# Designing a minibinder for bacterial glycine cleavage system H protein

Target sequence: MRPRWPGPRTTPSGSARCCRVPPAPSGRPASGNVRTVDTPDDLRYSSDHEWVRVEGGTARMGITDYAQDALGDVVFVQLPSAGAAVTAGSSISEVESTKSVSEIYAPVTGTVVEVNDELADQPQHLNEDPYGDGWICVIELADRGEVDRLLDAEGYRKLVDD

Starting binder: PPSPREEIREDIENLKKLIRKMLRMKSVTEEQKEVLEMMLDLLENGGGFEKRFEKIEERIEELKDDFNTKRIYSYYKYMKKLLRAQ

This is the structural model for those sequences.
Amino acid sequence: MRPRWPGPRTTPSGSARCCRVPPAPSGRPASGNVRTVDTPDDLRYSSDHEWVRVEGGTARMGITDYAQDALGDVVFVQLPSAGAAVTAGSSISEVESTKSVSEIYAPVTGTVVEVNDELADQPQHLNEDPYGDGWICVIELADRGEVDRLLDAEGYRKLVDD
Amino acid sequence: PPSPREEIREDIENLKKLIRKMLRMKSVTEEQKEVLEMMLDLLENGGGFEKRFEKIEERIEELKDDFNTKRIYSYYKYMKKLLRAQ
Repeated sequence: MRPRWPGPRTTPSGSARCCRVPPAPSGRPASGNVRTVDTPDDLRYSSDHEWVRVEGGTARMGITDYAQDALGDVVFVQLPSAGAAVTAGSSISEVESTKSVSEIYAPVTGTVVEVNDELADQPQHLNEDPYGDGWICVIELADRGEVDRLLDAEGYRKLVDD
Repeated sequence: PPSPREEIREDIENLKKLIRKMLRMKSVTEEQKEVLEMMLDLLENGGGFEKRFEKIEERIEELKDDFNTKRIYSYYKYMKKLLRAQ
């Protein structure tokens, strides 16, 4: 069983194994420049730090600004294959950073219909533009109701702030 | 917090760890291992790295086009970024 993002009171295991994208430390910004974590209001979010933009019967997805910040510099992205069937909560991709290796999980169930092949050559797009050029794949939805059960921006901000 | 120079040194050490981990994978071919070893040597003994980038790029182009080669190329691009920022 793969570990999930720790909840507010769950610590990562002492194994030091990379599992999910770790949350950023709570409290103060990490750098000398004040950096506000961006959580667009028009997206849906998983508790595993994936974002979803719904366009008709499809869901475009990626990782959140919070998640890319916690990862640090991304050096490699193992992308899913177009045509692959995916199940909500299953690992679909792997991101390697200088700090860790983390799995990316499907936020919804369906079929991958498009993959951002530029991330193979430009993995830093996950850091620089996580909601734009950093998109990972598009999933044709098997069940639109799954999107309705994802967090809105307010719910996601509460998750990462507390 | 670490200085920018200290962060680059740490990032270099972490990239070396990734390369060493990949060198232990059963799926990595001998030709791929040779390129990873050239990269590791450059990270450890980094003088004159710009000229050595050209040779590494030539060797990467000769590799079979699989996931391991894509990973090697991504590590290589990140290595160039780190060494140029030093």

Every structure and every effect on binding described here is computed, not measured.

## D to T at position 11, L to H at 18, R to W at 71

Q: How does a candidate with these edits on helices 1 and 4 compare with the template, initially the starting binder?

A: It ranks lower, with no reliable pose. The template's D11 sits near the target's like-charged D73, L18 grazes target V75, and R71 lies against target F76 while pairing with E96. Tryptophan cannot keep that salt bridge, though the other edits may contribute.

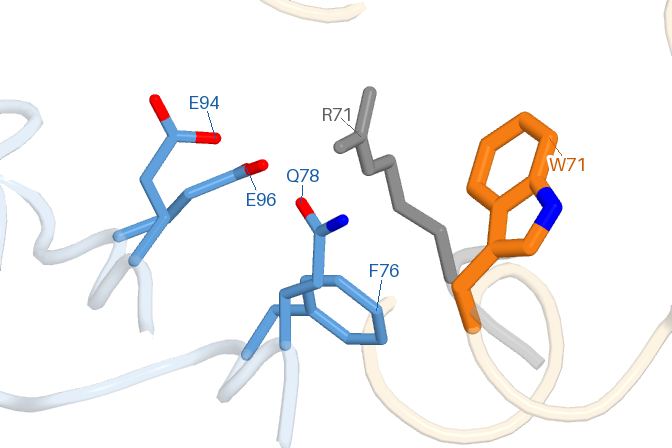
R to W at position 71 near target F76 and E96, with the old side chain gray, the new orange and target residues blue. Throughout, dashed lines are the polar contacts of just the one model drawn; the text follows the consensus of the predictions, so the two can differ.

## F to A at position 67, Y to G at 78, K to E at 81

Q: What do these helix 4 edits do?

A: They are predicted to impair binding, leaving placement uncertain. Binder F67 and K81 make only glancing contacts, but Y78 hydrogen-bonds to target D73 and rests against D73, V75 and T98. Losing its ring may matter, as may placing glutamate near D73.

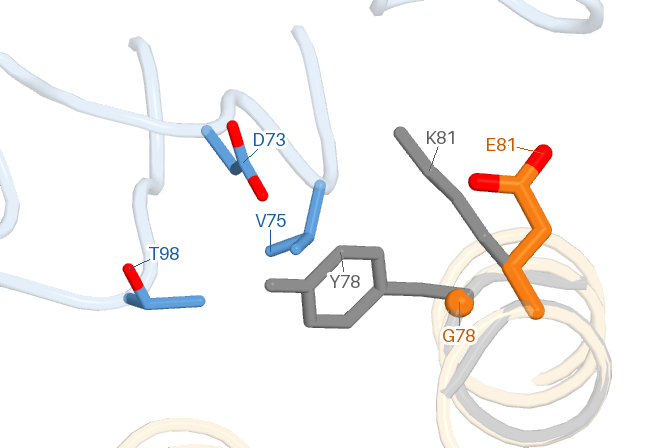
Y to G at position 78 and K to E at 81, near target D73, V75 and T98.

## L to R at position 18, Y to L at 78

Q: What about changing two residues facing target V75?

A: The pair is predicted to be deleterious, and no dependable pose emerges. Arginine brings charge toward a nonpolar valine, while leucine lacks the binder tyrosine's ring and hydroxyl. Either could be responsible.

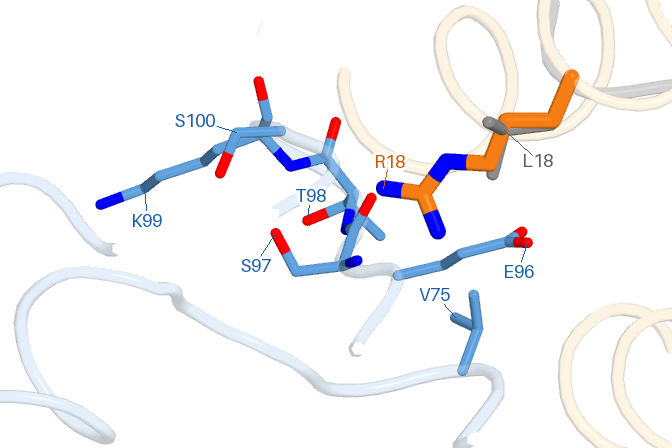
L to R at position 18, near target V75, E96 and S97.

## S to W at position 74, K to H at 77

Q: How do aromatic rings fare here on helix 4?

A: This candidate ranks lower, its pose unresolved. Binder S74 touches target F76 and hydrogen-bonds to the A120 backbone, while K77 bonds to the backbone of target D121. The rings may disturb either bond.

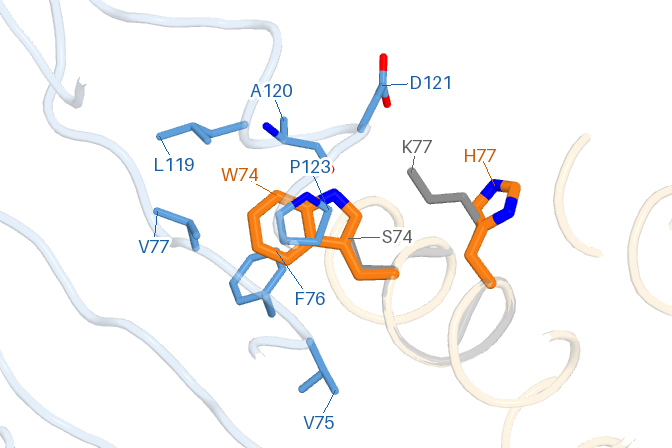
S to W at position 74 and K to H at 77, near target F76, A120 and D121.

## N to Q at position 14

Q: Does one extra methylene on helix 1 matter?

A: It is predicted to diminish binding. Binder N14 sits against target T98 and hydrogen-bonds to its backbone. Glutamine keeps the amide but yields no trustworthy pose, suggesting little room for added length.

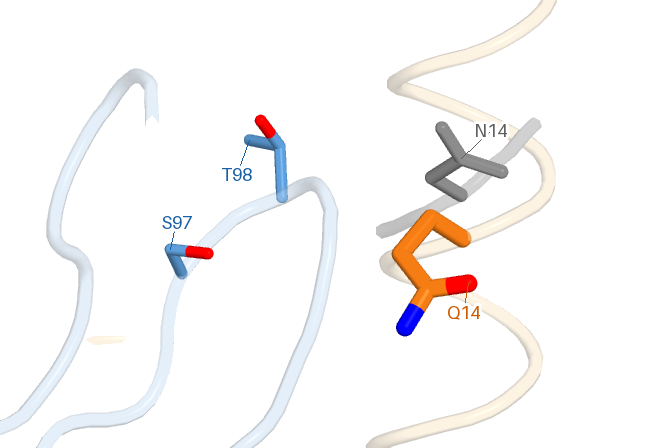
N to Q at position 14, near target S97 and T98.

## D to S at position 11, N to F at 14, Y to R at 78

Q: What if these three neighbors of target T98 change together?

A: The combination is predicted to be damaging, with no settled placement. Serine removes a charge near target D73, phenylalanine adds bulk beside T98, and arginine replaces the ring against V75. Their effects cannot be separated.

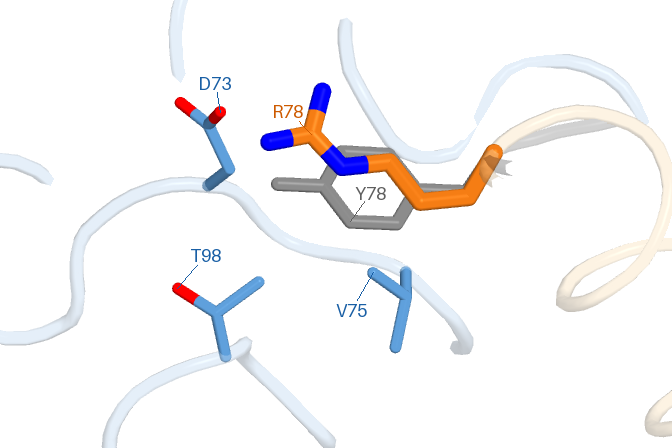
Y to R at position 78, near target D73, V75 and T98.

## S to H at position 74

Q: How does histidine do between target F76 and A120?

A: It ranks lower and cannot be placed reliably. Its rigid ring probably fits poorly where the binder's serine reaches the A120 backbone.

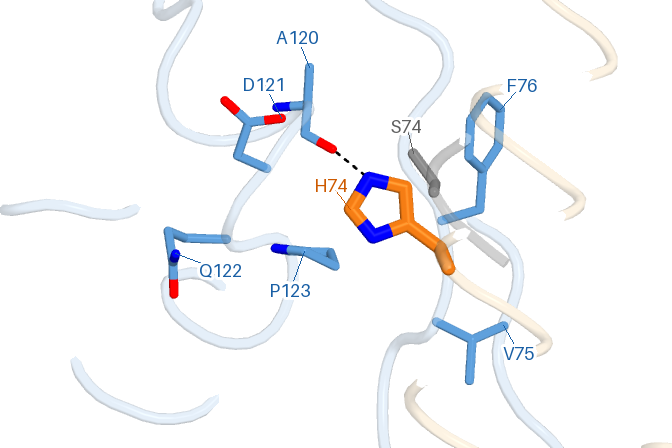
S to H at position 74, near target F76 and A120.

## S to W at position 74

Q: And tryptophan alone?

A: Binding is predicted to diminish, with the pose again uncertain. Tryptophan therefore carries a cost even with binder K77 intact, plausibly by crowding the target around F76 and A120.

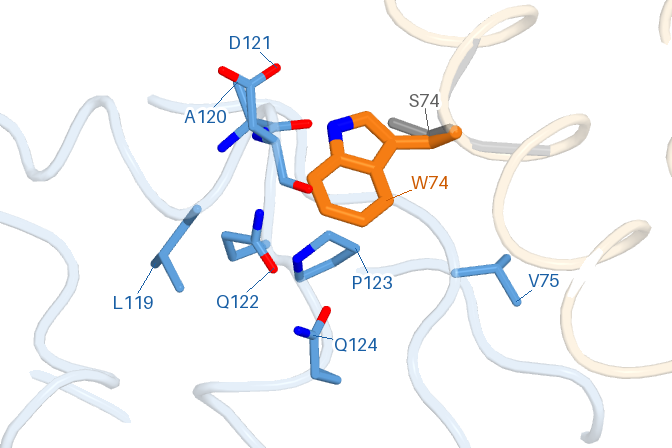
S to W at position 74, near target A120, D121 and P123.

## S to D at position 74, Y to D at 75

Q: What do two aspartates on helix 4 bring?

A: They are predicted to impair binding, and no clear pose results. Binder Y75 covers target V75 and hydrogen-bonds to E96. Aspartate gives up that ring, and both new charges may be repelled by the target's nearby acids.

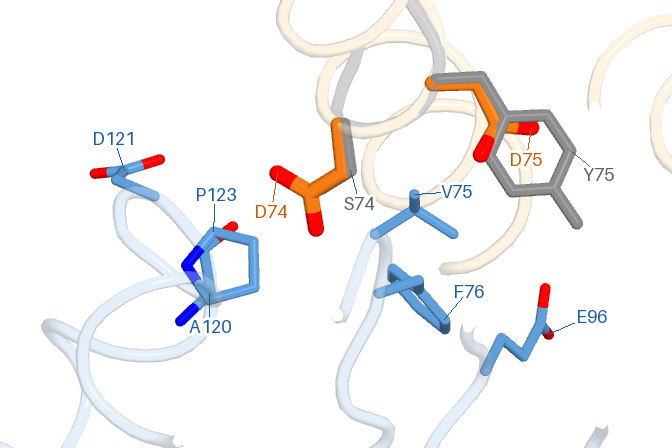
S to D at position 74 and Y to D at 75, near target V75, F76 and E96.

## R to H at position 71, Y to P at 78

Q: How does helix 4 respond to this pair?

A: The candidate ranks lower, without a credible pose. Shorter, mostly uncharged histidine is unlikely to keep the salt bridge to target E96. Proline removes the ring against target V75 and may distort the helix.

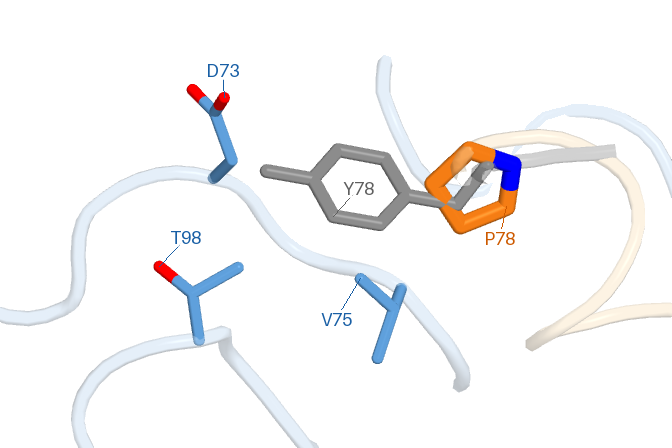
Y to P at position 78, near target D73, V75 and T98.

## K to R at positions 21 and 70, Y to F at 78

Q: What comes of three conservative edits?

A: They are predicted to boost binding, and this candidate becomes the template. The pose shifts. Binder K21 has no steady contact, whereas R21 brushes target V101. K70 only grazes target F76, whereas R70 forms salt bridges with target D117 and D121. Binder F78 still rests against D73, V75 and T98, so the tyrosine's hydrogen bond seems dispensable. No single edit can claim the gain.

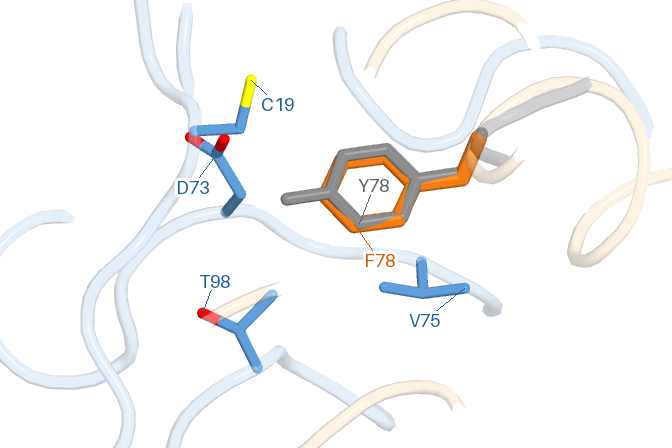
Y to F at position 78, near target D73, V75 and T98.

## E to M at positions 10 and 44, R to V at 71

Q: What about replacing a charge on each of helices 1, 2 and 4?

A: This ranks far lower, with placement in doubt. Neither binder glutamate contacts the target steadily, so suspicion falls on losing R71's contacts with target F76 and E96, although that edit is not isolated.

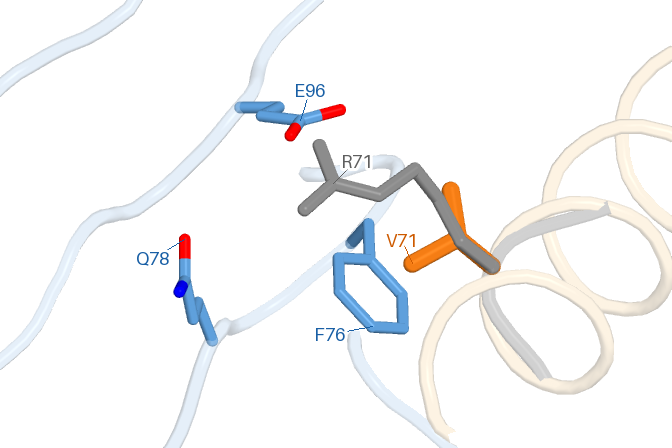
R to V at position 71, near target F76 and E96.

## N to G at position 14

Q: What happens without a side chain beside target T98?

A: The edit is predicted to improve binding greatly and joins the template. Glycine gives up the hydrogen bond and only skims T98, but the pose shifts and binder S74 gains packing against target F76. Since glutamine ranks lower here, less bulk may let the binder seat better.

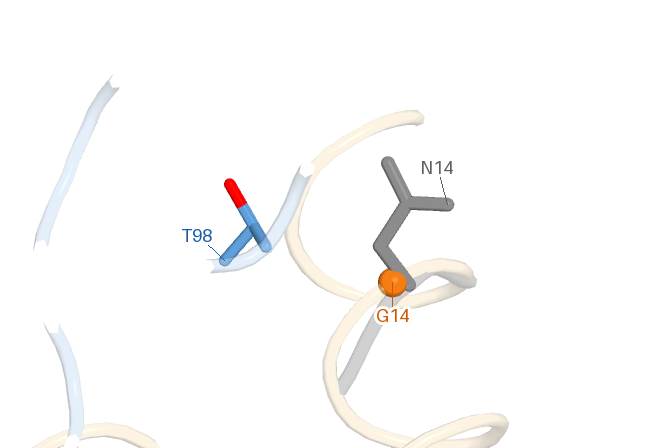
N to G at position 14, near target T98.

## R to G at position 71

Q: And glycine on helix 4?

A: It is predicted to be severely damaging, leaving no reliable pose. Binder R71 offers a long stem to target F76 and a positive tip to E96. Glycine supplies neither and may also loosen the helix.

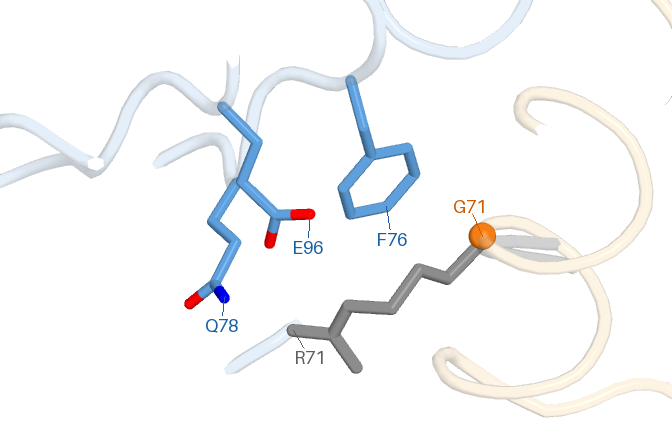
R to G at position 71, near target F76 and E96.

## D to S at position 11, F to I at 67

Q: How do smaller residues fare at these sites?

A: Together they are predicted to be advantageous, and both enter the template. Serine gives up binder D11's hydrogen bond and packing with target T98, but removes the like charge near D73. Binder I67 keeps phenylalanine's contacts with target F76 and Q78, losing W5. As the pose shifts, binder R21 gains a salt bridge with target E94, and R71 a hydrogen bond with Q78. Charge relief may help, but the credit cannot be divided.

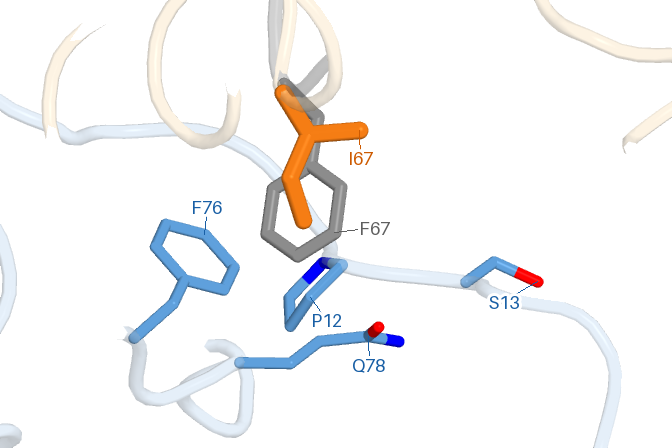
F to I at position 67, near target F76 and Q78.

## S to N at position 74

Q: What does a small amide do here?

A: It is predicted to be roughly neutral, so the template stays. Asparagine keeps serine's contacts with target F76 and the A120 backbone and adds P123. Binder L18 and Y75 lose packing against target V75 and E96 respectively, perhaps offsetting that gain.

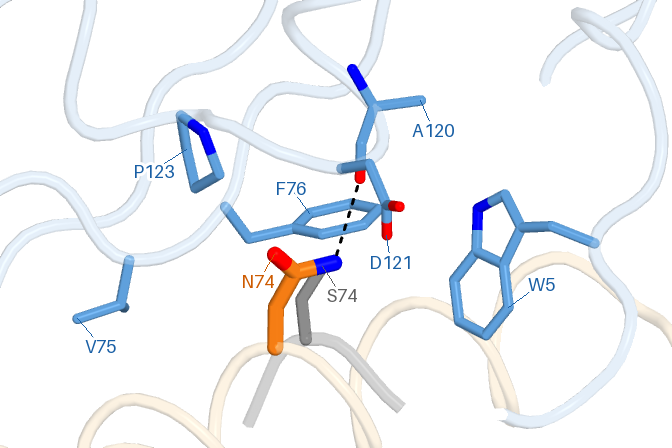
S to N at position 74, near target F76, A120 and P123.

## S to K at position 11, S to N at 74

Q: What if a positive charge near target D73 accompanies that amide?

A: The pair is predicted to be tolerated, ranking about level with the template, which stays. Where binder S11 hardly reaches D73, K11 packs against it and forms a salt bridge. N74 again adds target P123, while binder Y75 loses packing against E96. The new salt bridge brings no evident gain.

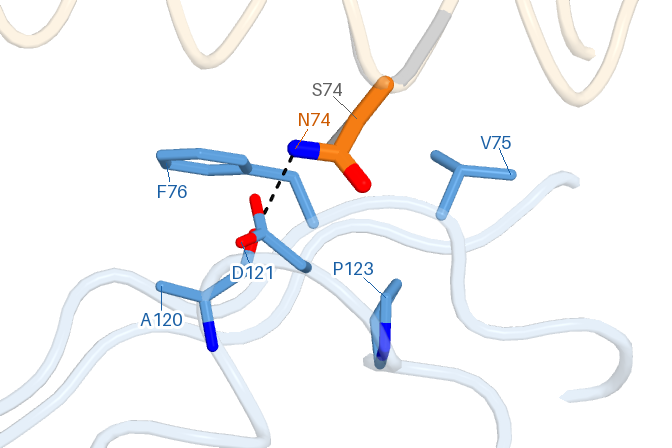
S to N at position 74, near target F76, A120 and P123.

## The final design

The best design carries S11, G14, R21, I67, R70 and F78. It ranks far higher than the start, with a confidently predicted interface.

Final binder: PPSPREEIRESIEGLKKLIRRMLRMKSVTEEQKEVLEMMLDLLENGGGFEKRFEKIEERIEELKDDINTRRIYSYYKFMKKLLRAQ

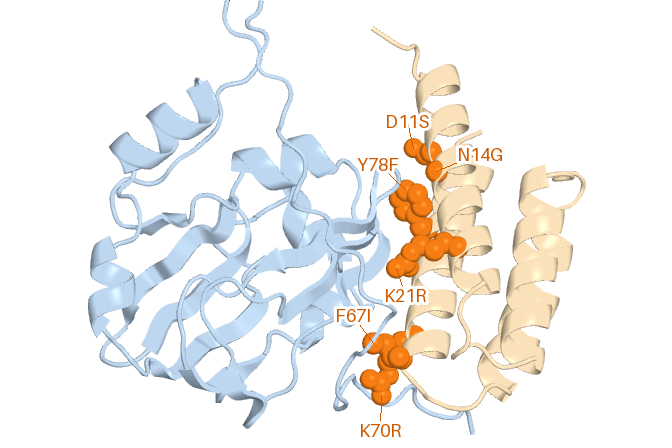
The final complex, with the target pale blue, the binder pale orange and side chains differing from the start as orange spheres.

## What this target wants

The predictions favor a binder whose helix 4 covers the target's V75 and F76 and engages the surrounding acids. Arginine at 71 has the clearest support, contacting target F76, Q78 and E96. Aromatic rings at 75 and 78 lie over target V75, with Y75 also bonding to E96. Nonpolar I67 meets target F76, a small polar residue at 74 bonds to the A120 backbone, and K77 to that of D121.

On helix 1, they favor glycine at 14, leucine at 18 against target V75, and arginine at 21 pairing with target E94 and E96, despite nearby R17. Serine or lysine serves at 11.

They disfavor losing R71 and adding length at 14 or rings at 74. Acids facing the target's acids and nonaromatic residues at 75 or 78 also look unfavorable, though that evidence comes only from combined edits.